Target, an antibiotic biosynthesis monooxygenase domain protein from Anoxybacillus: MLLKRIKCGVFPEQKRRFSFAQEQWQELKAISGFLQQIGGWNVNDANEAYIFSFWENQSAYEAFMKRDHDGIMAKNNQRGTYHRLAVDLYMKASPNDDTFSIMEMLGKSNALHVWERCEPLSGSWSAKEFISFQHLHDHRRLLIVPAMPLTDSDGTTVAIEESWTTFRFMEGEET

Starting design, a 71-residue minibinder: MTITELLQALAKAESEEELDAARQQYKEEMEAENGGGLSIEVEIPSAYVKEILTEEKQDAFTDFIDNWGGN

Predicted structure:
Amino acid sequence: MLLKRIKCGVFPEQKRRFSFAQEQWQELKAISGFLQQIGGWNVNDANEAYIFSFWENQSAYEAFMKRDHDGIMAKNNQRGTYHRLAVDLYMKASPNDDTFSIMEMLGKSNALHVWERCEPLSGSWSAKEFISFQHLHDHRRLLIVPAMPLTDSDGTTVAIEESWTTFRFMEGEET
Amino acid sequence: MTITELLQALAKAESEEELDAARQQYKEEMEAENGGGLSIEVEIPSAYVKEILTEEKQDAFTDFIDNWGGN
């Protein structure tokens, strides 16, 4: 499972345009290897948007970027809404979690709690439900906890915008 | 090449070839530092962009950023 994490610093006066454009990604439903896209606003920075795009593997993501991405971006009219862009690619590091269960859990969440770390996980993390991702380029790990913040962490809480959510019909569509 | 140096090169460019060369050089240098585009980070100096670029060049610049990694 590949994760594309996007952070955008959005102009305050452009938040509605940004949000509307982010609602127009339904074409992802038909793209081979797409799983889910979710996102929302950082609770501690109301102008910072987070987007999490989940793919079956890196090859599916790369095919999407080559064939489909630019056409969808052009139609969504998101141009000029943000002044900062950060994109990072991760691979799922937790082999014990079922893909279907992960996508269902994330699709039901009203908030995501996320941490980026370069260090090995401490014992306090072993007792917590989280999804772990390894950065494709460096030693960074991204930890995602749906439902509850970790009180002993400097992580980020993302308030999910339900209208930004796109599923590949995870609830039995793969017929 | 920094984002400021890119914007100065775009402002001076007199052809599509010069615009493309500047954007491609910036992209290649940033990707070489960040694992072939597996990590992208850009801070746009928006006031400076509006000051030195024409509207047409501003639109082309934001399209370049969007297509590089937006979603």

The site centers on the target strand running from His83 to Leu89. The binder pairs with it through backbone hydrogen bonds from residues 38 to 44. The binder's fourth helix lies against the target's Asp70, Met73, Arg79 and Tyr82, and its C-terminal residue reaches in toward the target's Ile6 and Trp25.

All structures and binding outcomes here are computed predictions, and none is an experimental measurement. Each round mutates the template, meaning the best design so far, beginning with the starting design.

## Round 1: Thr62→His + Asn71→Phe

With Thr62→His + Asn71→Phe in place, predicted binding is stronger than for the template. In the fourth helix, His62 keeps threonine's contact with the target's Arg79 and adds Gly80. At the C-terminus, Asn71 touches the target's Ile6 and Trp25 and hydrogen-bonds to Gln22 and Gln37. Phe71 trades those bonds for a largely nonpolar pocket that includes the target's Ile6, Cys8, Phe18, Trp25, Ile51 and Tyr82.

Such surroundings should suit an aromatic ring, but the round cannot divide the credit between the mutations. Both enter the template.

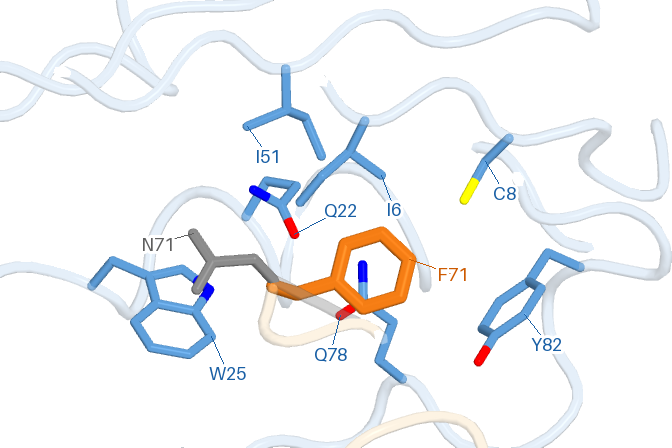
Asn71→Phe among the target's Ile6, Trp25, Ile51 and Tyr82, with the old side chain gray, the new one orange and target residues blue. The close-ups each come from a single predicted structure, whose polar contacts are dashed; a bond that most other predictions lack is treated as absent in the text.

## Round 2: Ile65→Val

Ile65→Val does essentially nothing to predicted binding. Both side chains rest against the target's Tyr82 from the fourth helix. Valine is a carbon smaller but still branched and nonpolar, which appears sufficient. The template keeps Ile65.

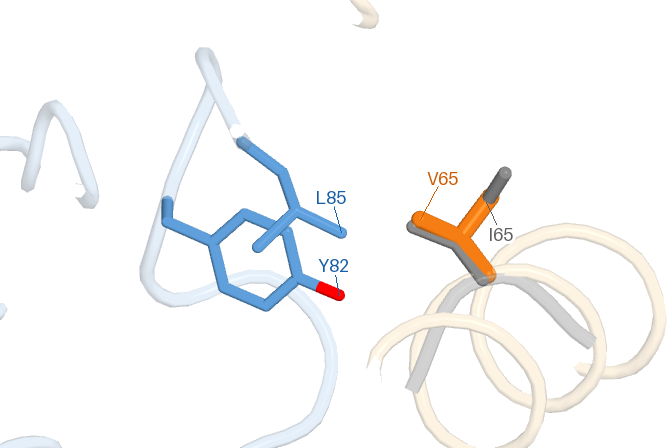
Ile65→Val beside the target's Tyr82 and Leu85.

## Round 3: Ser39→Phe + Asn67→Tyr

Ser39→Phe + Asn67→Tyr, placed in the template, shifts predicted binding unfavorably. On the binder strand, Ser39 hydrogen-bonds to the target's Asp88, whereas Phe39 only lies against Asp88, His135 and His137. In the helix, Tyr67 retains asparagine's contact with the target's Asp70 and adds Met73.

Covering a carboxylate while removing its hydrogen-bond partner may be costly, though either mutation could be responsible. Neither is kept.

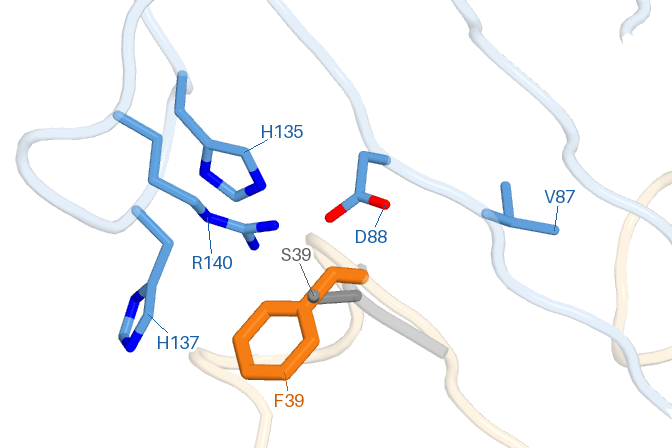
Ser39→Phe near the target's Asp88, His135, His137 and Arg140.

## Round 4: Leu38→Tyr

Leu38→Tyr is predicted to make a tighter binder than the template. In the loop leading into the binder strand, Leu38 touches the target's Leu89. Tyr38 makes a backbone hydrogen bond with that residue, settles against the target's Leu136 and His137, and hydrogen-bonds to Gln58.

The gain plausibly comes from a side chain that offers both a packing surface and a polar tip. Tyr38 joins the template.

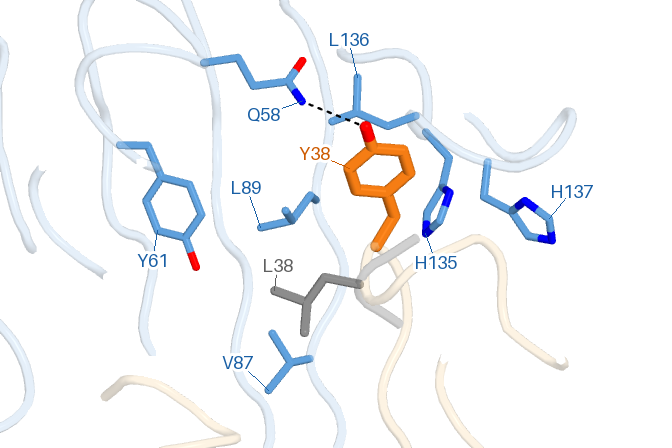
Leu38→Tyr with the target's Gln58, Leu89, Leu136 and His137.

## Round 5: Asp59→Trp + Gly70→Asp

With Asp59→Trp + Gly70→Asp, modelled binding is weaker than for the template. Asp59, in the fourth helix, forms a salt bridge with the target's Arg79, and tryptophan keeps the contact without the charge pairing. At binder position 70, aspartate shifts the backbone hydrogen bond from the target's Lys4 to His69 and touches Met73.

The lost salt bridge and the loss of glycine's flexibility are both reasonable explanations. The template is unchanged.

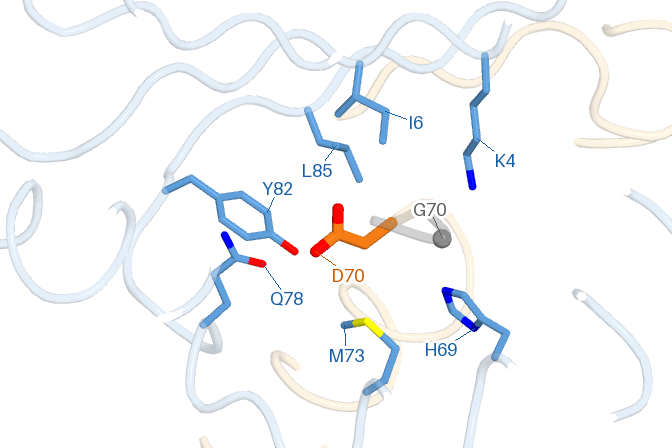
Gly70→Asp near the target's Lys4, His69 and Met73.

## Round 6: Glu43→Asp

The Glu43→Asp variant has essentially no effect on computed binding. This strand position only grazes the target's His83 with either side chain, so shortening it while preserving the charge probably disturbs little. Glu43 stays.

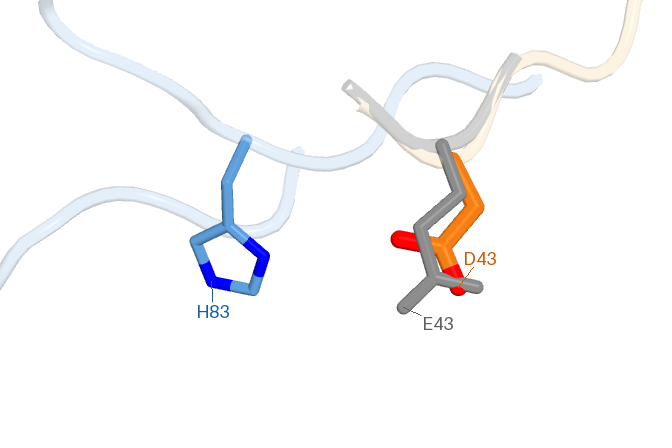
Glu43→Asp next to the target's His83.

## Round 7: Tyr38→Leu + Asp66→Asn

Introducing Tyr38→Leu + Asp66→Asn moves predicted binding in an unfavorable direction. Leu38 holds tyrosine's contacts with the target's Leu89, Leu136 and His137 but cannot hydrogen-bond to Gln58. In the helix, Asn66 gives up aspartate's charge, still touches the target's Met73 and hydrogen-bonds to Tyr82, and now also meets Arg79.

Undoing the gain of round 4 could explain the decline by itself, so we learn little about asparagine. Both mutations are dropped.

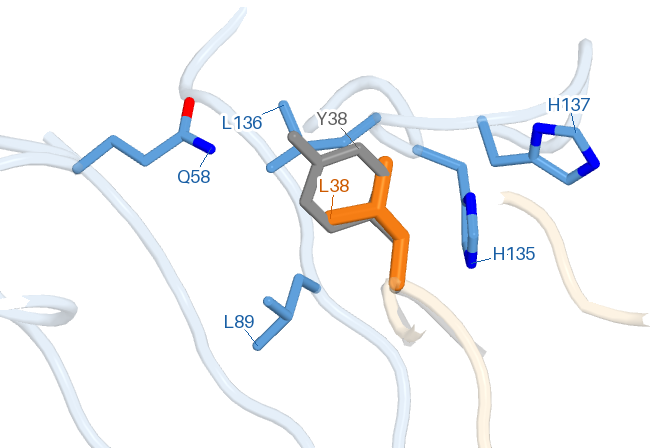
Tyr38→Leu with the target's Gln58, Leu89, Leu136 and His137.

## Round 8: Tyr38→Phe + Gly70→Leu

Tyr38→Phe + Gly70→Leu is expected to give a looser binder than the template. Phe38 lies against the target's Leu89, Leu136 and His137, but lacks the hydroxyl that reaches Gln58. The binder's Leu70 exchanges glycine's backbone bond to the target's Lys4 for nonpolar contact with Leu85 and Val87.

As in round 5, replacing Gly70 accompanies a predicted loss, but again a second mutation clouds the cause. The template stands.

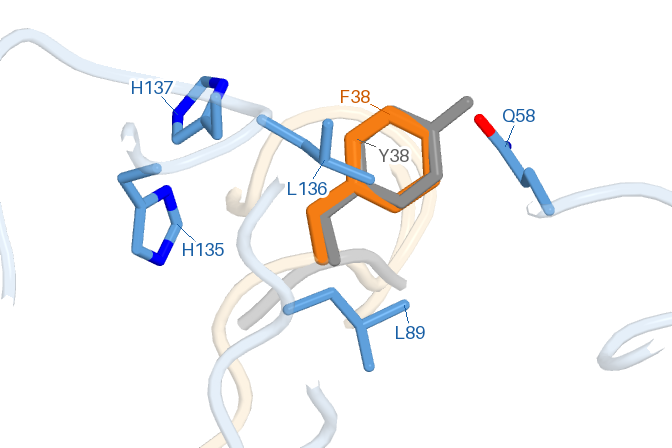
Tyr38→Phe near the target's Gln58, Leu89, Leu136 and His137.

## Round 9: Tyr38→Gln + Ile40→Val

With Tyr38→Gln + Ile40→Val, predicted binding is about the same as for the template. Gln38 keeps the backbone bond to the target's Leu89 and the contact with Leu136, but loses Gln58 and His137. On the strand, Val40 preserves the backbone pairing with the target's Val87 without isoleucine's side-chain packing.

The bond to Gln58 is therefore not indispensable, at least alongside Val40. Polar character at position 38 may matter more than that particular bond. Neither mutation is adopted.

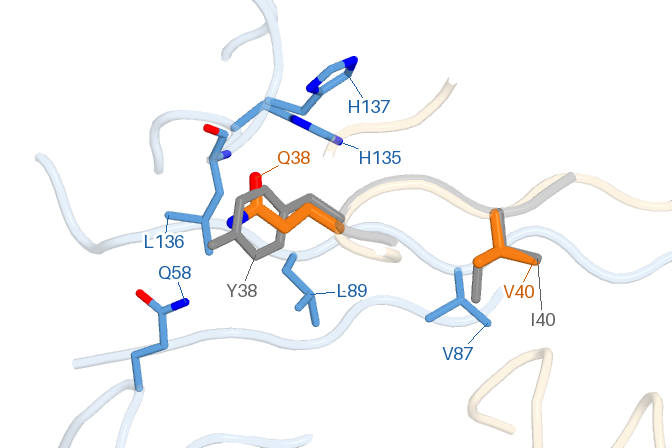
Tyr38→Gln + Ile40→Val with the target's Gln58, Val87, Leu89 and Leu136.

## Round 10: Leu19→Met

Leu19→Met makes essentially no difference to modelled binding. The position belongs to the binder's second helix, and neither side chain has a consistent contact with the target, which fits the neutral result. Leu19 remains.

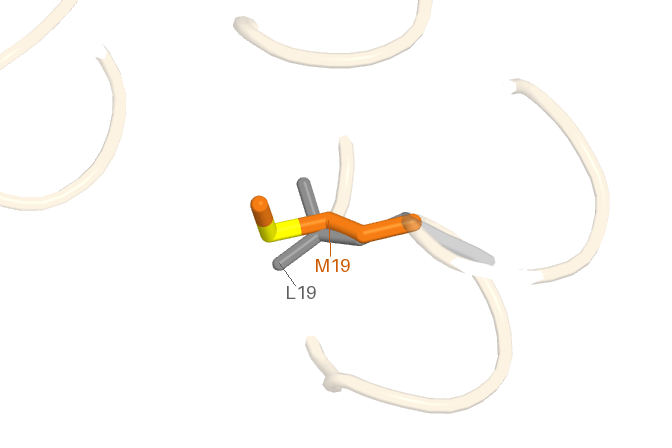
Leu19→Met, with no target residue close enough to be drawn.

## Round 11: Asp63→Trp

Asp63→Trp, placed in the template, leaves predicted binding about where it was. Asp63 forms a salt bridge from the fourth helix to the target's Arg79, while Trp63 leans on the target's Asp70 and Ala74 instead. The new packing may offset the lost bridge, or the binder's Asp59 may be partner enough for the arginine. Asp63 is retained.

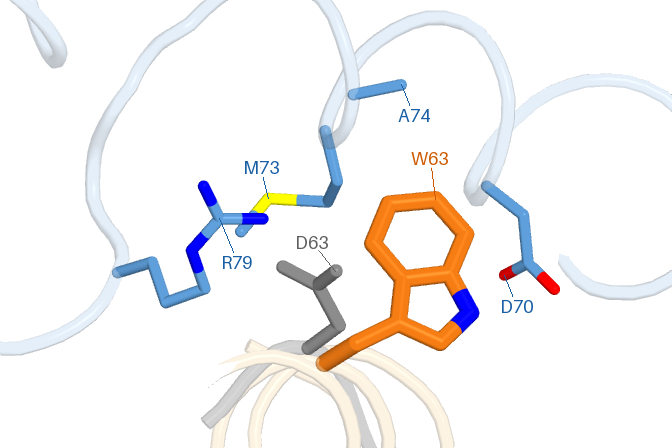
Asp63→Trp among the target's Asp70, Met73, Ala74 and Arg79.

## Round 12: Glu41→Val + Gly69→Leu

Glu41→Val + Gly69→Leu likely makes a tighter binder, according to the prediction. On the strand, Glu41 only brushes the target's Leu85 and Ala86, whereas Val41 packs against Ala86. At the end of the fourth helix, Leu69 keeps glycine's backbone bond to the target's Lys4 and adds side-chain contact with Leu85 and Val87.

Valine favors strands, leucine favors helices, and both cover nonpolar surface on the target strand, so either or both may help. Leu69 reaches the same patch as Leu70 in round 8, but leaves Gly70 intact. Both mutations are carried forward.

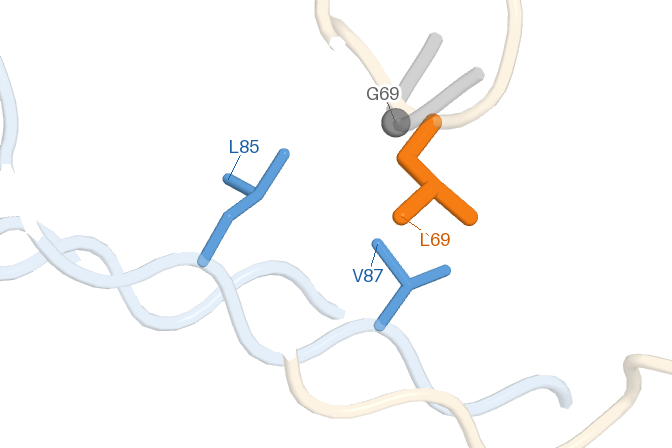
Gly69→Leu against the target's Leu85 and Val87.

## Round 13: Val41→Ile + Asp66→Met

With Val41→Ile + Asp66→Met, computed binding is weaker than for the template. Ile41 touches the target's Ala86 just as valine does. Met66 keeps contact with the target's Met73 and reaches Gln78 and Arg79, but forfeits aspartate's hydrogen bond to Tyr82. Nearby, the binder's Ile65 leaves the target's Tyr82, and Phe71 loses the target's Trp25 and Met73.

The contacts point toward position 66, without proving it. Neither mutation is kept.

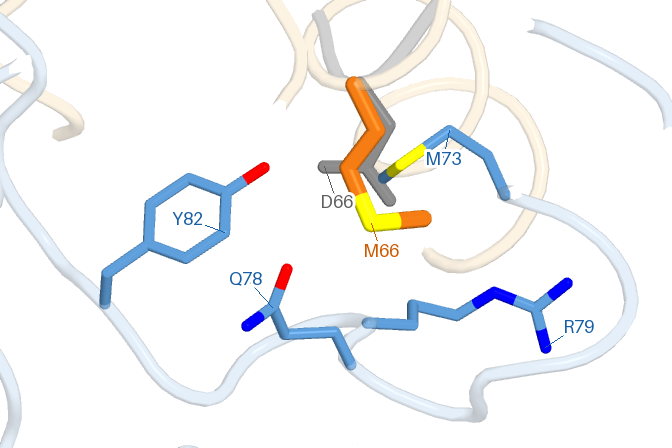
Asp66→Met near the target's Met73, Gln78, Arg79 and Tyr82.

## Round 14: Asp66→Glu

Asp66→Glu reduces predicted binding relative to the template. Glutamate preserves the charge, the contact with the target's Met73 and the hydrogen bond to Tyr82, and it even packs against that ring. However, the binder's His62 loses the target's Gly80, and Ile65 again loses Tyr82.

We can infer that the extra methylene disturbs how the helix sits, so length seems to matter here as well as chemistry. Asp66 stays.

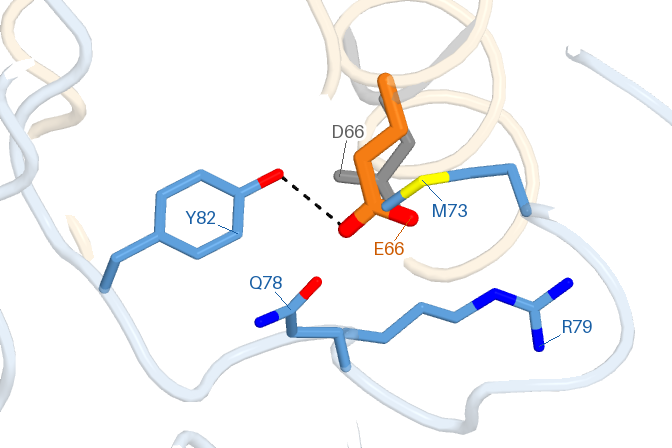
Asp66→Glu beside the target's Met73, Arg79 and Tyr82.

## Round 15: Phe71→Asn

Restoring the original C-terminal residue with Phe71→Asn leaves predicted binding roughly unchanged. The ring's broad packing disappears, while Asn71 touches the target's Ile6 and Trp25, bonds to Gln22 through its backbone and hydrogen-bonds to Gln37.

These polar interactions may compensate, and a longer set of contacts need not mean a better design. The result also cautions against crediting round 1 to phenylalanine, although the template has changed since then. Phe71 remains.

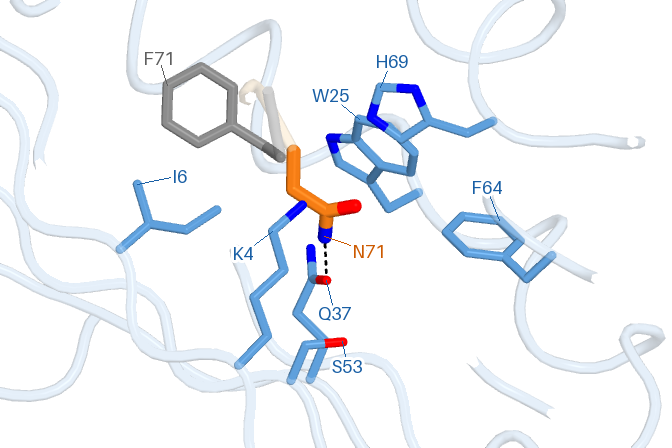
Phe71→Asn with the target's Ile6, Trp25 and Gln37.

## Round 16: Ile65→Glu

Ile65→Glu is predicted to make a far looser binder than the template. Isoleucine rests on the target's Tyr82, but the glutamate variant yields no reliable bound structure, so its contacts cannot be described. Since valine is tolerated, the likely problem is a charge in a nonpolar setting, which could upset the interface or the binder's own fold. The mutation is discarded.

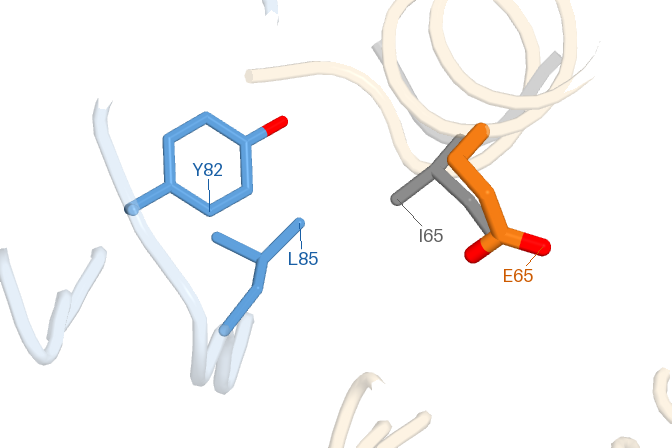
Ile65→Glu near the target's Tyr82 and Leu85.

## The resulting design

The best design overall comes from round 12 and carries Leu38→Tyr + Glu41→Val + Thr62→His + Gly69→Leu + Asn71→Phe. Its interface is modelled with confidence, and its predicted binding is far better than that of the starting design.

Its sequence: MTITELLQALAKAESEEELDAARQQYKEEMEAENGGGYSIVVEIPSAYVKEILTEEKQDAFHDFIDNWLGF

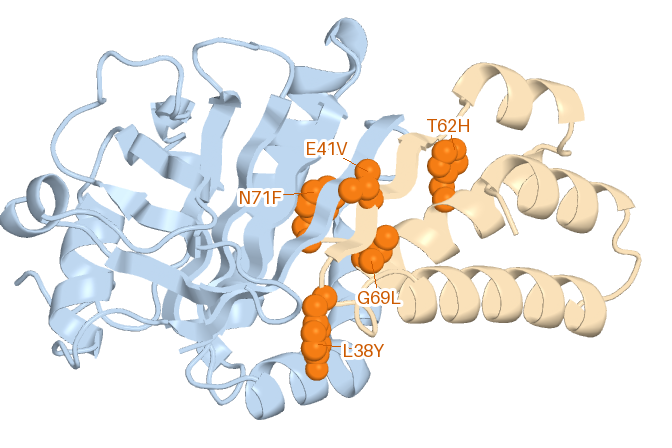
The whole final complex, with the target pale blue, the binder pale orange and side chains that differ from the start as orange spheres.

## What this target wants from a binder

The predictions favor backbone pairing between binder residues 38, 40, 42 and 44 and the target strand from His83 to Leu89. Along this edge, they prefer tyrosine to leucine at 38, with glutamine tolerated alongside Val40. Ser39 supplies hydrogen bonds to the target's Asp88 and Arg140. Nonpolar Val41 and Leu69, favored as a pair, cover the target's Leu85, Ala86 and Val87.

On the binder's fourth helix, the clearest predicted preferences are a branched nonpolar residue at 65 and a short aspartate at 66, both meeting the target's Tyr82. Asp59 and His62 contact the target's Arg79. Position 63 is more permissive, as are 43 on the strand and 71 at the C-terminus, where phenylalanine packing and asparagine hydrogen bonding fare about equally.

Above all, the predictions argue against glutamate at binder position 65, and also against lengthening Asp66. More tentatively, since the evidence comes from paired mutations, they discourage replacing Gly70 or putting bulky aromatics at 39, 59 or 67.